# Reshaping a nanobody against a bacterial cupin

The starting design is a 124-residue nanobody that meets its target, a bacterial cupin domain-containing protein, with both its CDR loops and its framework. Every structure and binding outcome here is computed, with no measured affinities behind them.

Target: MQGILFTRAKAEQKRVEQEWGSLTWLASKELTKSDDITVGLVVIKKGQSNPRHIHGNCSEVIHLQKGRLKHFVDKDFVFMEPGDTLVVPTGVDHYALNIGDEDAVMIVAYPSGQRHFQAVP

Starting nanobody: QVQLQESGGGLVQAGGSLRLSCTVSGRIFSNGSMGWFRQAAGKGREFVAAMSWDGSSTYHTDSVKGRFTISKDSAKNTMYLQMNSLKPEDTAVYYCAHWFFVRRSGVVEVYFNWGQGTQVTVSS

Backbone model:
């Protein structure tokens, strides 16, 4: 694996906007030649939620930096406050509802350089 | 504790079909899920299909959608994976799994119970 600096400015130029928030990728096989890890910054707007989904080839670590979430995982949920970390196993569906009064900001990490994403109903 | 036993694996030619079974014994949590994972030689374990324990929802990974179907027979306490139109890339050890959440002292954990696996080999 090569060493690389991937700047905030370059990551923000590639931010993916959604009606519910945004995704900004910080490291991956494609962006940083990181074959074994993906890192992203996910913003969920006040009152919004991201889509229910799974990752079929890797687990996900979700660290909440700002805001408050109700995070649905399979048939259950947890509440998350800043500093909390949630781990979602491979294949387990999940999505988050922002129940706070500001945008929620979370760092996500995957033990794969090319995570699979699949929306589910 | 939950115990899971897979059966129905074997050798089949490409285009063929197999039905995997997972017999479940022990305590099942109503808020849990059941599913199938697979692991090809030298690869990580990957998700195949899942269903809620009450059968109200199912989903399949995209690579098997339309070819594989997860189902259950509640009377027999058995979950199935019907695999049609099999391809050599479906060759793997297939694992039955059950997972559920446990809340303890401010921590919520996901627990997995795994079967021992059954080999599926698809020849070309």
């Amino acid at each position: 694996m090569q060493g690389i600096l991937f700047t905030r400015a370059k990551a923000e130029q590639k931010r993916v906007e959604q009606e519910w928030g945004s995704l900004t990728w910080l490291a991956s096989k494609e962006l940083t030649k990181s074959d074994d890890i993906t890192v992203g910054l996910v913003v969920i707007k006040k009152g919004q939620s991201n889509p229910r989904h799974i990752h079929g080839n890797c687990s996900e670590v979700i660290h909440l930096q700002k805001g408050r979430l109700k995070h649905f995982v399979d048939k259950d949920f947890v509440f998350m406050e800043p500093g909390d970390t949630l781990v979602v196993p491979t294949g387990v569906d999940h999505y988050a509802l922002n129940i706070g009064d500001e945008d929620a900001v979370m760092i996500v990490a995957y033990p794969s350089g090319q995570r699979h994403f699949q929306a589910v109903p | 504790q939950v115990q899971l036993q897979e059966s129905g694996g074997g050798l089949v030619q490409a285009g063929g079909s197999l039905r995997l079974s997972c017999t479940v014994s022990g305590r099942i949590f109503s808020n849990g899920s059941m599913g199938w994972f697979r692991q090809a030689a030298g690869k990580g374990r990957e998700f195949v299909a899942a269903m809620s324990w009450d059968g109200s929802s199912t989903y399949h990974t995209d690579s098997v959608k339309g070819r594989f179907t997860i189902s259950k027979d509640s009377a027999k306490n058995t979950m199935y994976l019907q695999m049609n139109s099999l391809k050599p890339e479906d060759t793997a050890v297939y694992y039955c799994a059950h997972w559920f959440f446990v809340r303890r002292s401010g921590v919520v954990e996901v627990y997995f119970n795994w079967g021992q696996g059954t080999q599926v080999t698809v020849s070309s």

Numbering is sequential along each chain. In CDR3, Trp99, Phe101, Val108, Val110 and Phe112 cover a hydrophobic patch formed by target Val73, Val78, Pro89 and Val92, while Arg103 forms a salt bridge with target Asp76. Ser33 in CDR1 hydrogen-bonds to target Asp74, and Tyr59 in CDR2 lies against target Ile54, Asp93 and Val120. Framework residues Phe37, Phe47, His60 and Asp62 also engage the target's loops.

## Ser33Ile/Phe101Gln

What is the expected effect of Ser33Ile/Phe101Gln? Probably much weaker binding, so the starting design remains the current lead.

No reliable pose emerges. Isoleucine cannot make Ser33's hydrogen bond to target Asp74, and polar glutamine replaces a ring that rested on target Val73, Asp74 and Asp76. Either loss could be responsible.

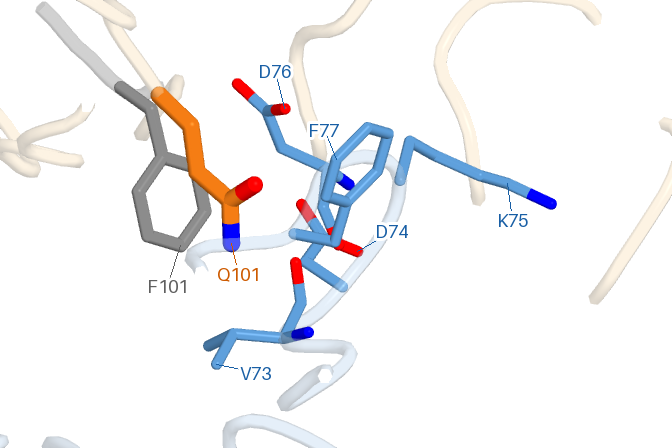
Phe101Gln laid onto the earlier pose, with the old side chain gray, the new one orange and target Val73 through Phe77 blue. In every panel, a dashed line is a polar contact in that particular model; some don't hold up in repeat predictions, and the text doesn't count them.

## Thr58Lys/Val108Pro/Val110Ile

Should we expect Thr58Lys/Val108Pro/Val110Ile to change binding? Yes, the prediction is far better, and this becomes the current lead.

Ile110 keeps valine's contact with target Pro89 and also reaches Val73. Pro108 still sits on target Val78, and position 58 has no lasting contact either way. Binder Phe101 trades target Asp74 for Val78, Phe112 gains target Val92, and Tyr59 loses a hydrogen bond to target Asp93. Fuller hydrophobic packing and a stiffer loop may explain the gain, though no mutation is isolated.

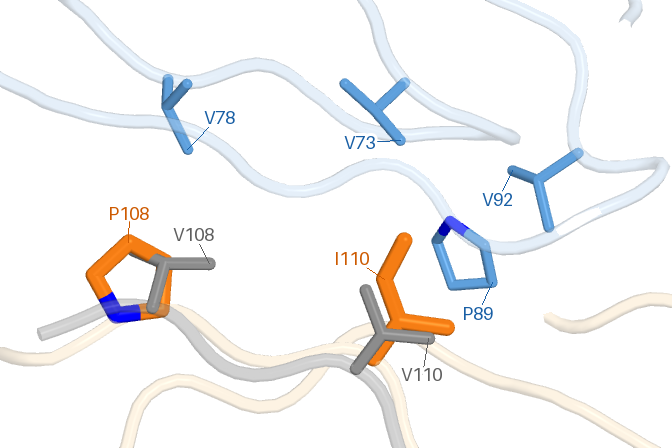
Val110Ile and Val108Pro beside target Val73, Val78, Pro89 and Val92.

## Asn31Lys/Tyr59Asp/Phe101Tyr

Does Asn31Lys/Tyr59Asp/Phe101Tyr strengthen, weaken or preserve binding? It weakens it greatly, by this estimate, and is dropped.

The variant cannot be placed with confidence. Asn31 only grazed the target, but Tyr59 provided packing and hydrogen bonds to the backbone of target Gly91 and Asp93. Aspartate would put a negative charge beside that acidic residue, while Tyr101 adds a hydroxyl near target Asp76 and Val78 that may fit poorly.

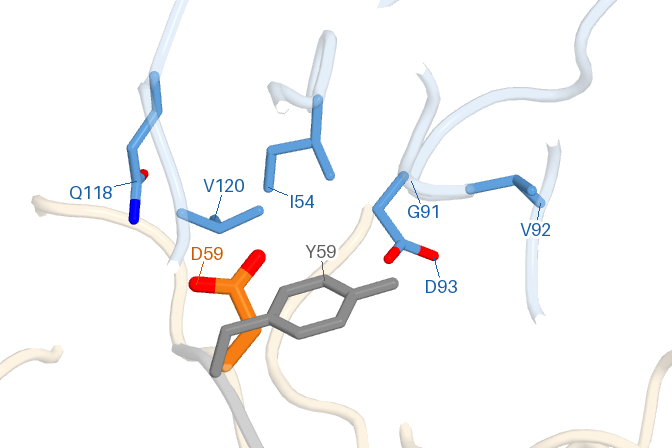
Tyr59Asp laid onto the earlier pose, near target Ile54, Gly91, Asp93 and Val120.

## Ser56Arg/Phe100Trp/Phe101Val

What is the predicted outcome of Ser56Arg/Phe100Trp/Phe101Val? Probably diminished binding, so the current lead stays.

Arg56 loses serine's hydrogen bond to target Lys75, and Val101 touches target Asp76 but no longer Val78, suggesting it is too short. Position 100 only brushes target Asp74 with either ring. Binder Asp62 also loses a hydrogen bond to target Gln118.

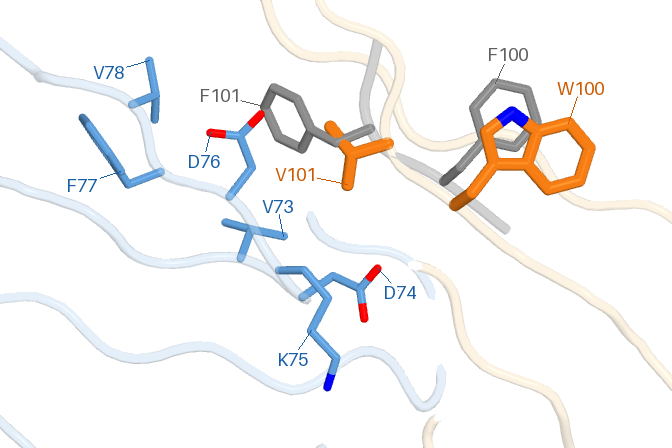
Phe101Val and Phe100Trp alongside target Val73 through Val78.

## Ser56Arg/Tyr59Leu/Phe112Trp

Should Ser56Arg/Tyr59Leu/Phe112Trp leave binding intact? No, predicted binding is far worse, and the variant is set aside.

Leu59 still meets target Ile54 and Val120 but gives up Asp93 and tyrosine's hydrogen bonds. Arg56 again loses target Lys75. Trp112 reaches the same residues as phenylalanine, while Trp99 loses target Val92 and Phe101 shifts from target Val78 to Asp74, perhaps through crowding.

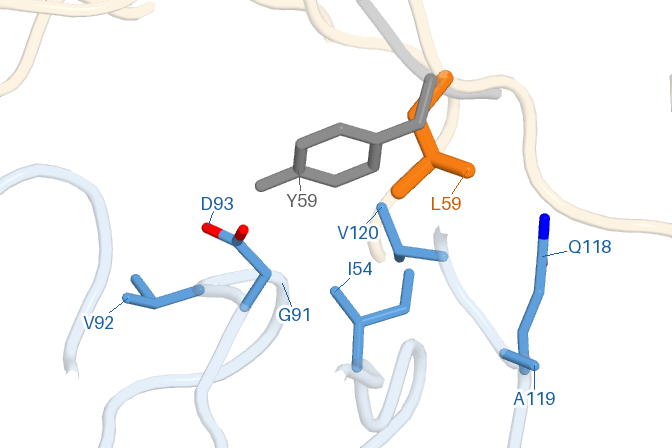
Tyr59Leu among target Ile54, Gly91, Asp93 and Val120.

## Arg103Asn/Phe112Asn

What is the best estimate for Arg103Asn/Phe112Asn? Much weaker predicted binding, so neither mutation is kept.

There is no dependable model of this complex. Arg103 paired with target Asp76 and hydrogen-bonded to the Phe77 backbone, and Phe112 covered target Pro89 and Val92. Short, neutral asparagine offers neither the charge of the first nor the nonpolar surface of the second.

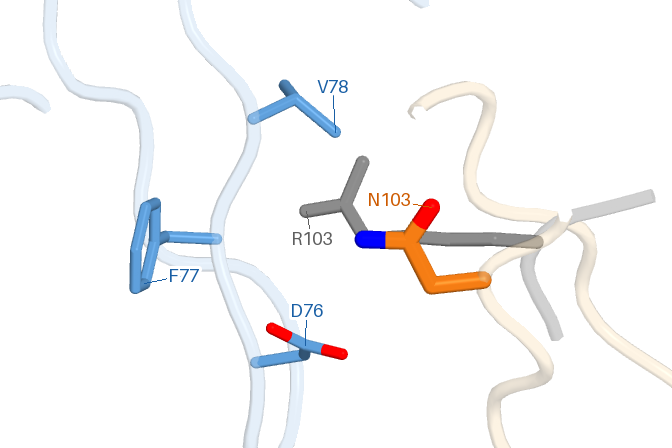
Arg103Asn laid onto the earlier pose, beside target Asp76, Phe77 and Val78.

## Asn31Val/Ser52Asp/Arg103Asn

How is Asn31Val/Ser52Asp/Arg103Asn expected to fare? Binding probably drops sharply, and the current lead holds.

Again the pose is uncertain. Ser52 rested against target Lys75, so aspartate might look complementary, but any benefit is outweighed. Since Asn31 was marginal, the missing Arg103 salt bridge is a plausible cause, though Asp52 could also be repelled by nearby target Asp74.

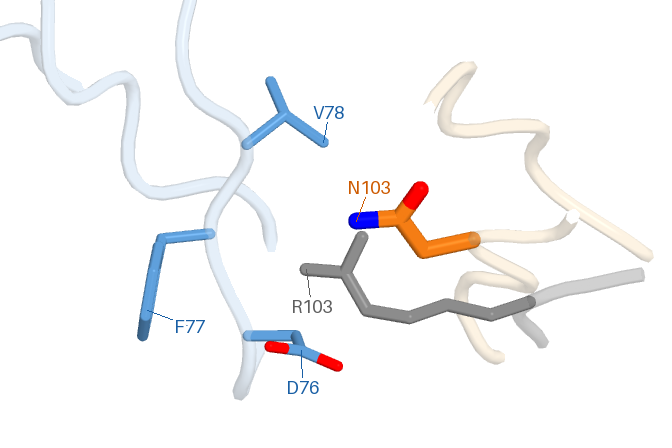
Arg103Asn overlaid on the earlier pose, with target Asp76, Phe77 and Val78.

## Gly32Ser/Arg104Gly

Should we expect Gly32Ser/Arg104Gly to alter binding? Yes, for the better in the prediction, and both mutations join the current lead.

Gly32 just brushed target Asp74, Ser32 has no consistent contact in this model, and position 104 has none before or after. The contacts do not explain the gain.

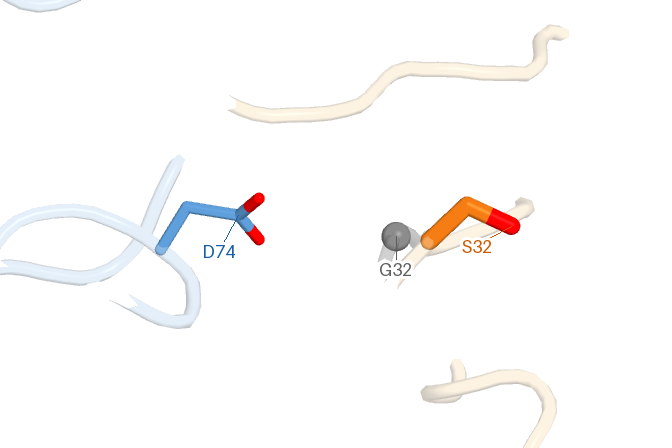
Gly32Ser near target Asp74.

## Phe29Ser/Ser33Thr

Is binding stronger, weaker or preserved with Phe29Ser/Ser33Thr? Roughly preserved, by this estimate, so the current lead is unchanged.

Threonine retains a hydroxyl and with it the hydrogen bond to target Asp74. Neither residue at position 29 steadily engages the target.

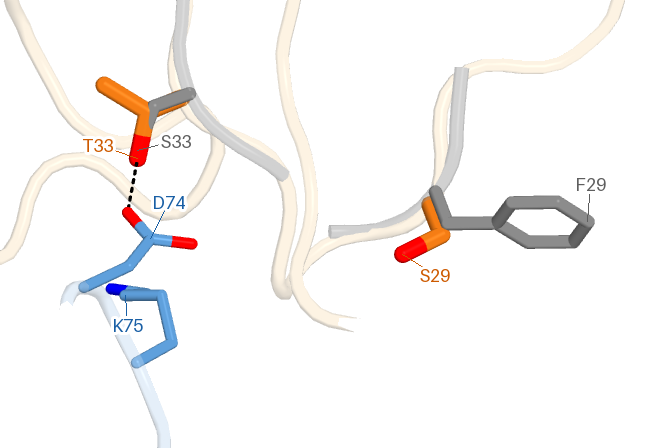
Ser33Thr and Phe29Ser with target Asp74 and Lys75.

## Phe29Ser/Tyr111Arg

What is the expected result of Phe29Ser/Tyr111Arg? Probably improved binding, making this the current lead.

Neither position has a stable target contact before or after. Elsewhere, binder Phe101 gains target Phe77, and Ile110's contact with target Val73, which comes and goes between models, returns. The effect may be indirect, through how CDR3 settles.

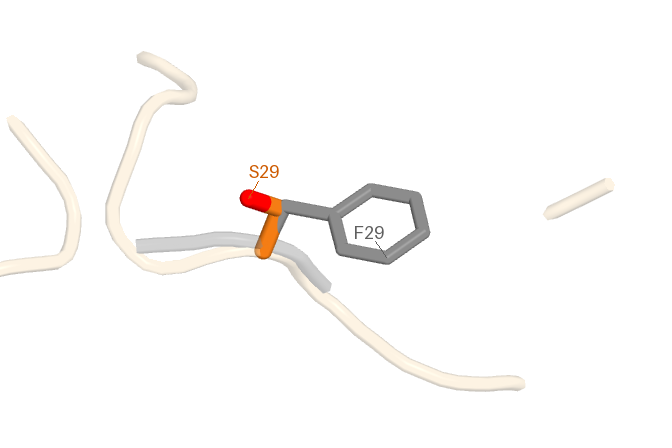
Phe29Ser, with no target residue close enough to draw.

## Ser32Asp/Ser33Asp

Would Ser32Asp/Ser33Asp leave binding intact or change it? The predicted change is much for the worse, and the pair is discarded.

No convincing pose is found. Ser32 lightly touched target Lys75 in the current lead, and Ser33 hydrogen-bonded to target Asp74. Removing that donor and placing two carboxylates near an aspartate probably turns attraction into repulsion.

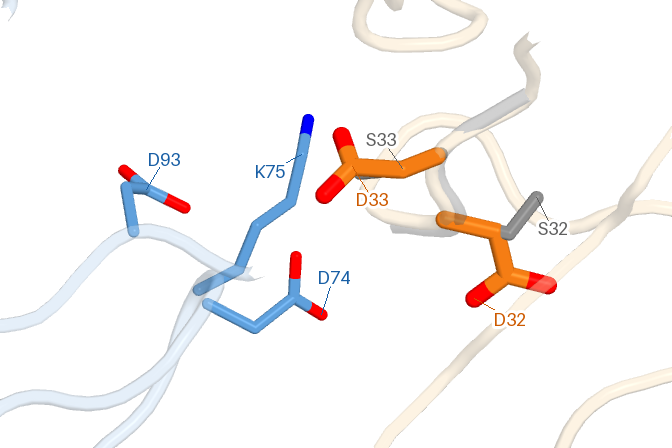
Ser33Asp and Ser32Asp laid onto the earlier pose, near target Asp74, Lys75 and Asp93.

## Ser32Gly/Trp99Gly

Does Ser32Gly/Trp99Gly strengthen, weaken or preserve binding? It weakens it severely, by this estimate, and is not kept.

The nanobody no longer docks reliably. In the current lead, Trp99 both hydrogen-bonds to target Asp74 and leans on Val92, and glycine has no side chain for either job. Earlier leads docked with Gly32, so the missing tryptophan is the likelier cause.

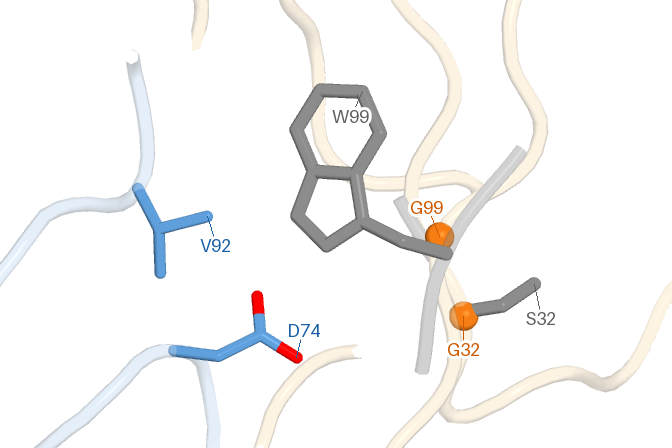
Trp99Gly and Ser32Gly laid onto the earlier pose, with target Asp74 and Val92.

## Ser33Thr/Trp99Tyr/Pro108Val

What is predicted for Ser33Thr/Trp99Tyr/Pro108Val? Probably reduced binding, so the current lead stands.

Thr33 keeps its bond to target Asp74, and Val108 stays on target Val78. Tyr99 touches target Asp74 and Val92 but lacks tryptophan's hydrogen bond. Binder Phe37 loses target Thr90, although Tyr59 gains a bond to target Asp93 and Phe101 reaches target Val73. The lost indole bond or a looser loop without proline could be the cost.

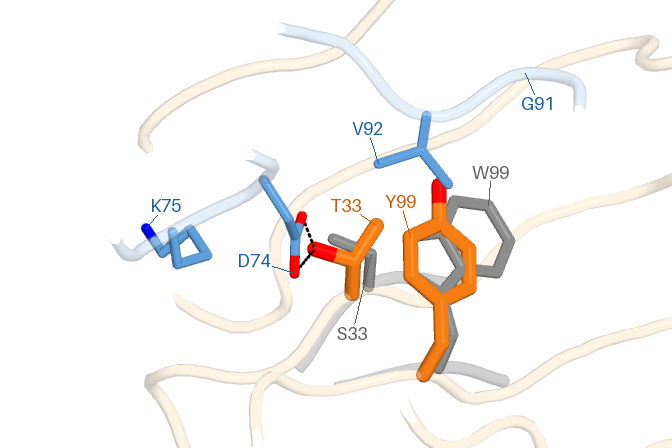
Trp99Tyr and Ser33Thr beside target Asp74, Lys75, Gly91 and Val92.

## Ser30Gly/Asn31Trp/Tyr59Phe

Should we expect Ser30Gly/Asn31Trp/Tyr59Phe to shift binding? Yes, the prediction is far worse, and nothing carries forward.

The placement becomes unreliable. Phe59 keeps the ring but has no hydroxyl to bond with the backbone of target Gly91. Ser30 and Asn31 only skimmed the target around Lys75, yet a flexible glycine and a bulky tryptophan could disturb CDR1, so the hydroxyl cannot be singled out.

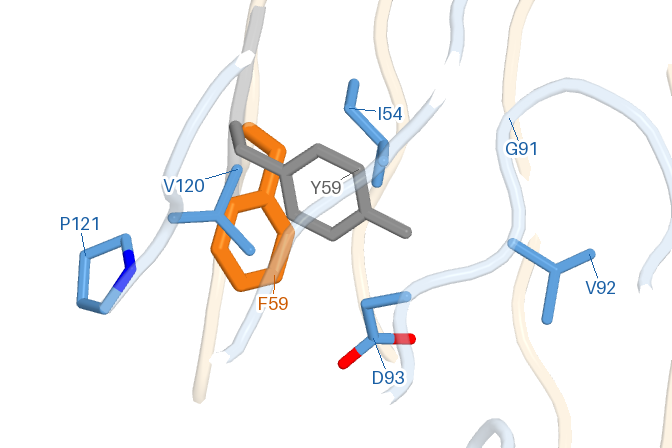
Tyr59Phe laid onto the earlier pose, near target Ile54, Gly91, Asp93 and Val120.

## Tyr59Leu/Phe101Leu

What is the best estimate for Tyr59Leu/Phe101Leu? Greatly weakened binding in the model, so both rings stay.

Leu59 holds target Ile54 and Val120 but loses Asp93 and the Gly91 hydrogen bond. Leu101 retains target Asp76 while losing Phe77 and Val78. A salt bridge from binder Asp54 to target Lys75 also disappears. Hydrophobicity alone seems unable to replace this pair of aromatics.

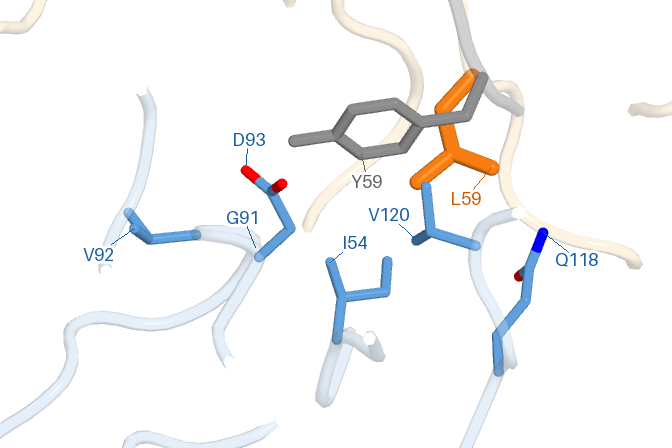
Tyr59Leu with target Ile54, Gly91, Asp93 and Val120.

## Trp99Ala/Phe101Asn/Ile110Val

What outcome is expected from Trp99Ala/Phe101Asn/Ile110Val? Probably a large loss of binding, leaving the current lead in place.

No trustworthy pose results. Together, the original side chains covered target Val73, Asp74, Asp76 through Val78, Pro89 and Val92. Shrinking all three likely strips away much of CDR3's packing surface.

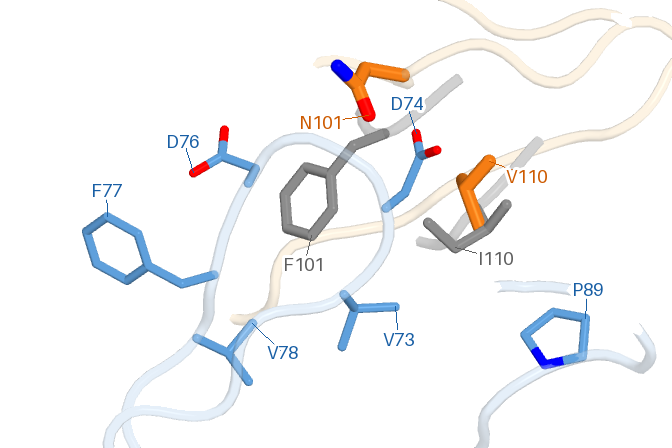
Phe101Asn and Ile110Val laid onto the earlier pose, near target Val73, Asp76, Val78 and Pro89.

## Ser32Ile/Arg103Gln

Should Ser32Ile/Arg103Gln leave binding as it is? No, it is predicted to worsen, and the variant is not adopted.

Gln103 hydrogen-bonds to target Asp76 and the Phe77 backbone but cannot form arginine's salt bridge, which suggests that charge matters here. However, Ile32 also loses serine's faint touch on target Lys75, binder Asp54 loses its bridge to that lysine, and Phe101 slips off target Phe77.

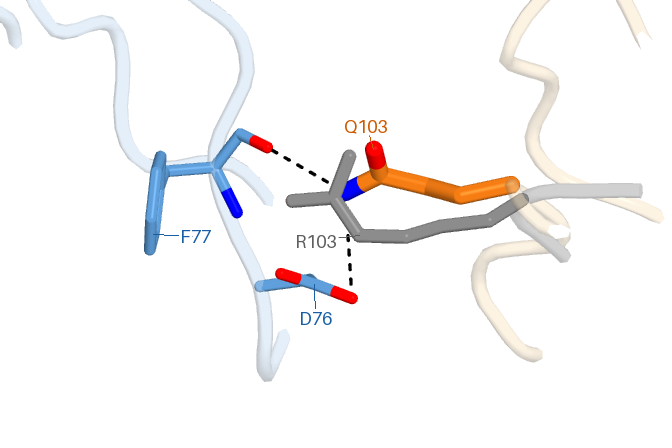
Arg103Gln beside target Asp76 and Phe77.

## What this target wants from a binder

The best design carries Phe29Ser/Gly32Ser/Thr58Lys/Arg104Gly/Val108Pro/Val110Ile/Tyr111Arg. It is predicted to bind far better than the start, with a confidently modelled interface.

Final nanobody: QVQLQESGGGLVQAGGSLRLSCTVSGRISSNSSMGWFRQAAGKGREFVAAMSWDGSSKYHTDSVKGRFTISKDSAKNTMYLQMNSLKPEDTAVYYCAHWFFVRGSGVPEIRFNWGQGTQVTVSS

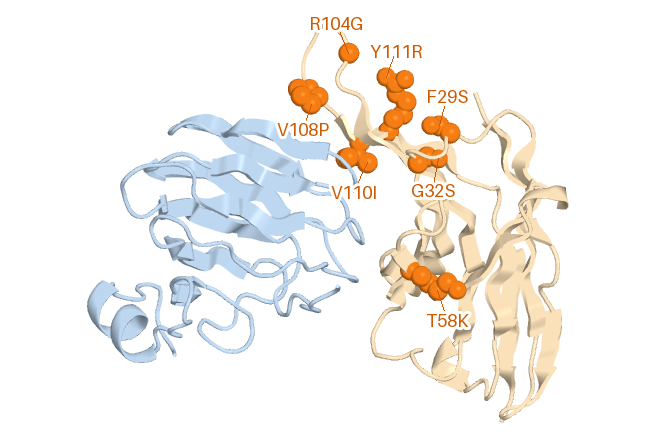
The final complex, with the target pale blue, the binder pale orange and side chains that differ from the start as orange spheres.

The predictions favor broad hydrophobic cover of target Val73, Val78, Pro89 and Val92, supplied by aromatic Trp99, Phe101 and Phe112 together with Pro108 and Ile110. Around that patch, they favor matched polar partners: a small hydroxyl side chain at binder position 33 and the Trp99 indole for target Asp74, a positive Arg103 for target Asp76, and Tyr59 to pack against target Ile54 and Val120 while bonding to the Gly91 backbone. Binder Phe37, Phe47, Asp54, His60 and Asp62 also make contacts, but no variant tests them.

Because the mutations come in groups, these preferences are inferences. They argue against shrinking the interface aromatics, neutralizing Arg103, or adding acidic side chains near target Asp74 and Asp93. Every predicted gain leaves those anchors intact, changing residues outside the steady interface or refining the hydrophobic packing beside them.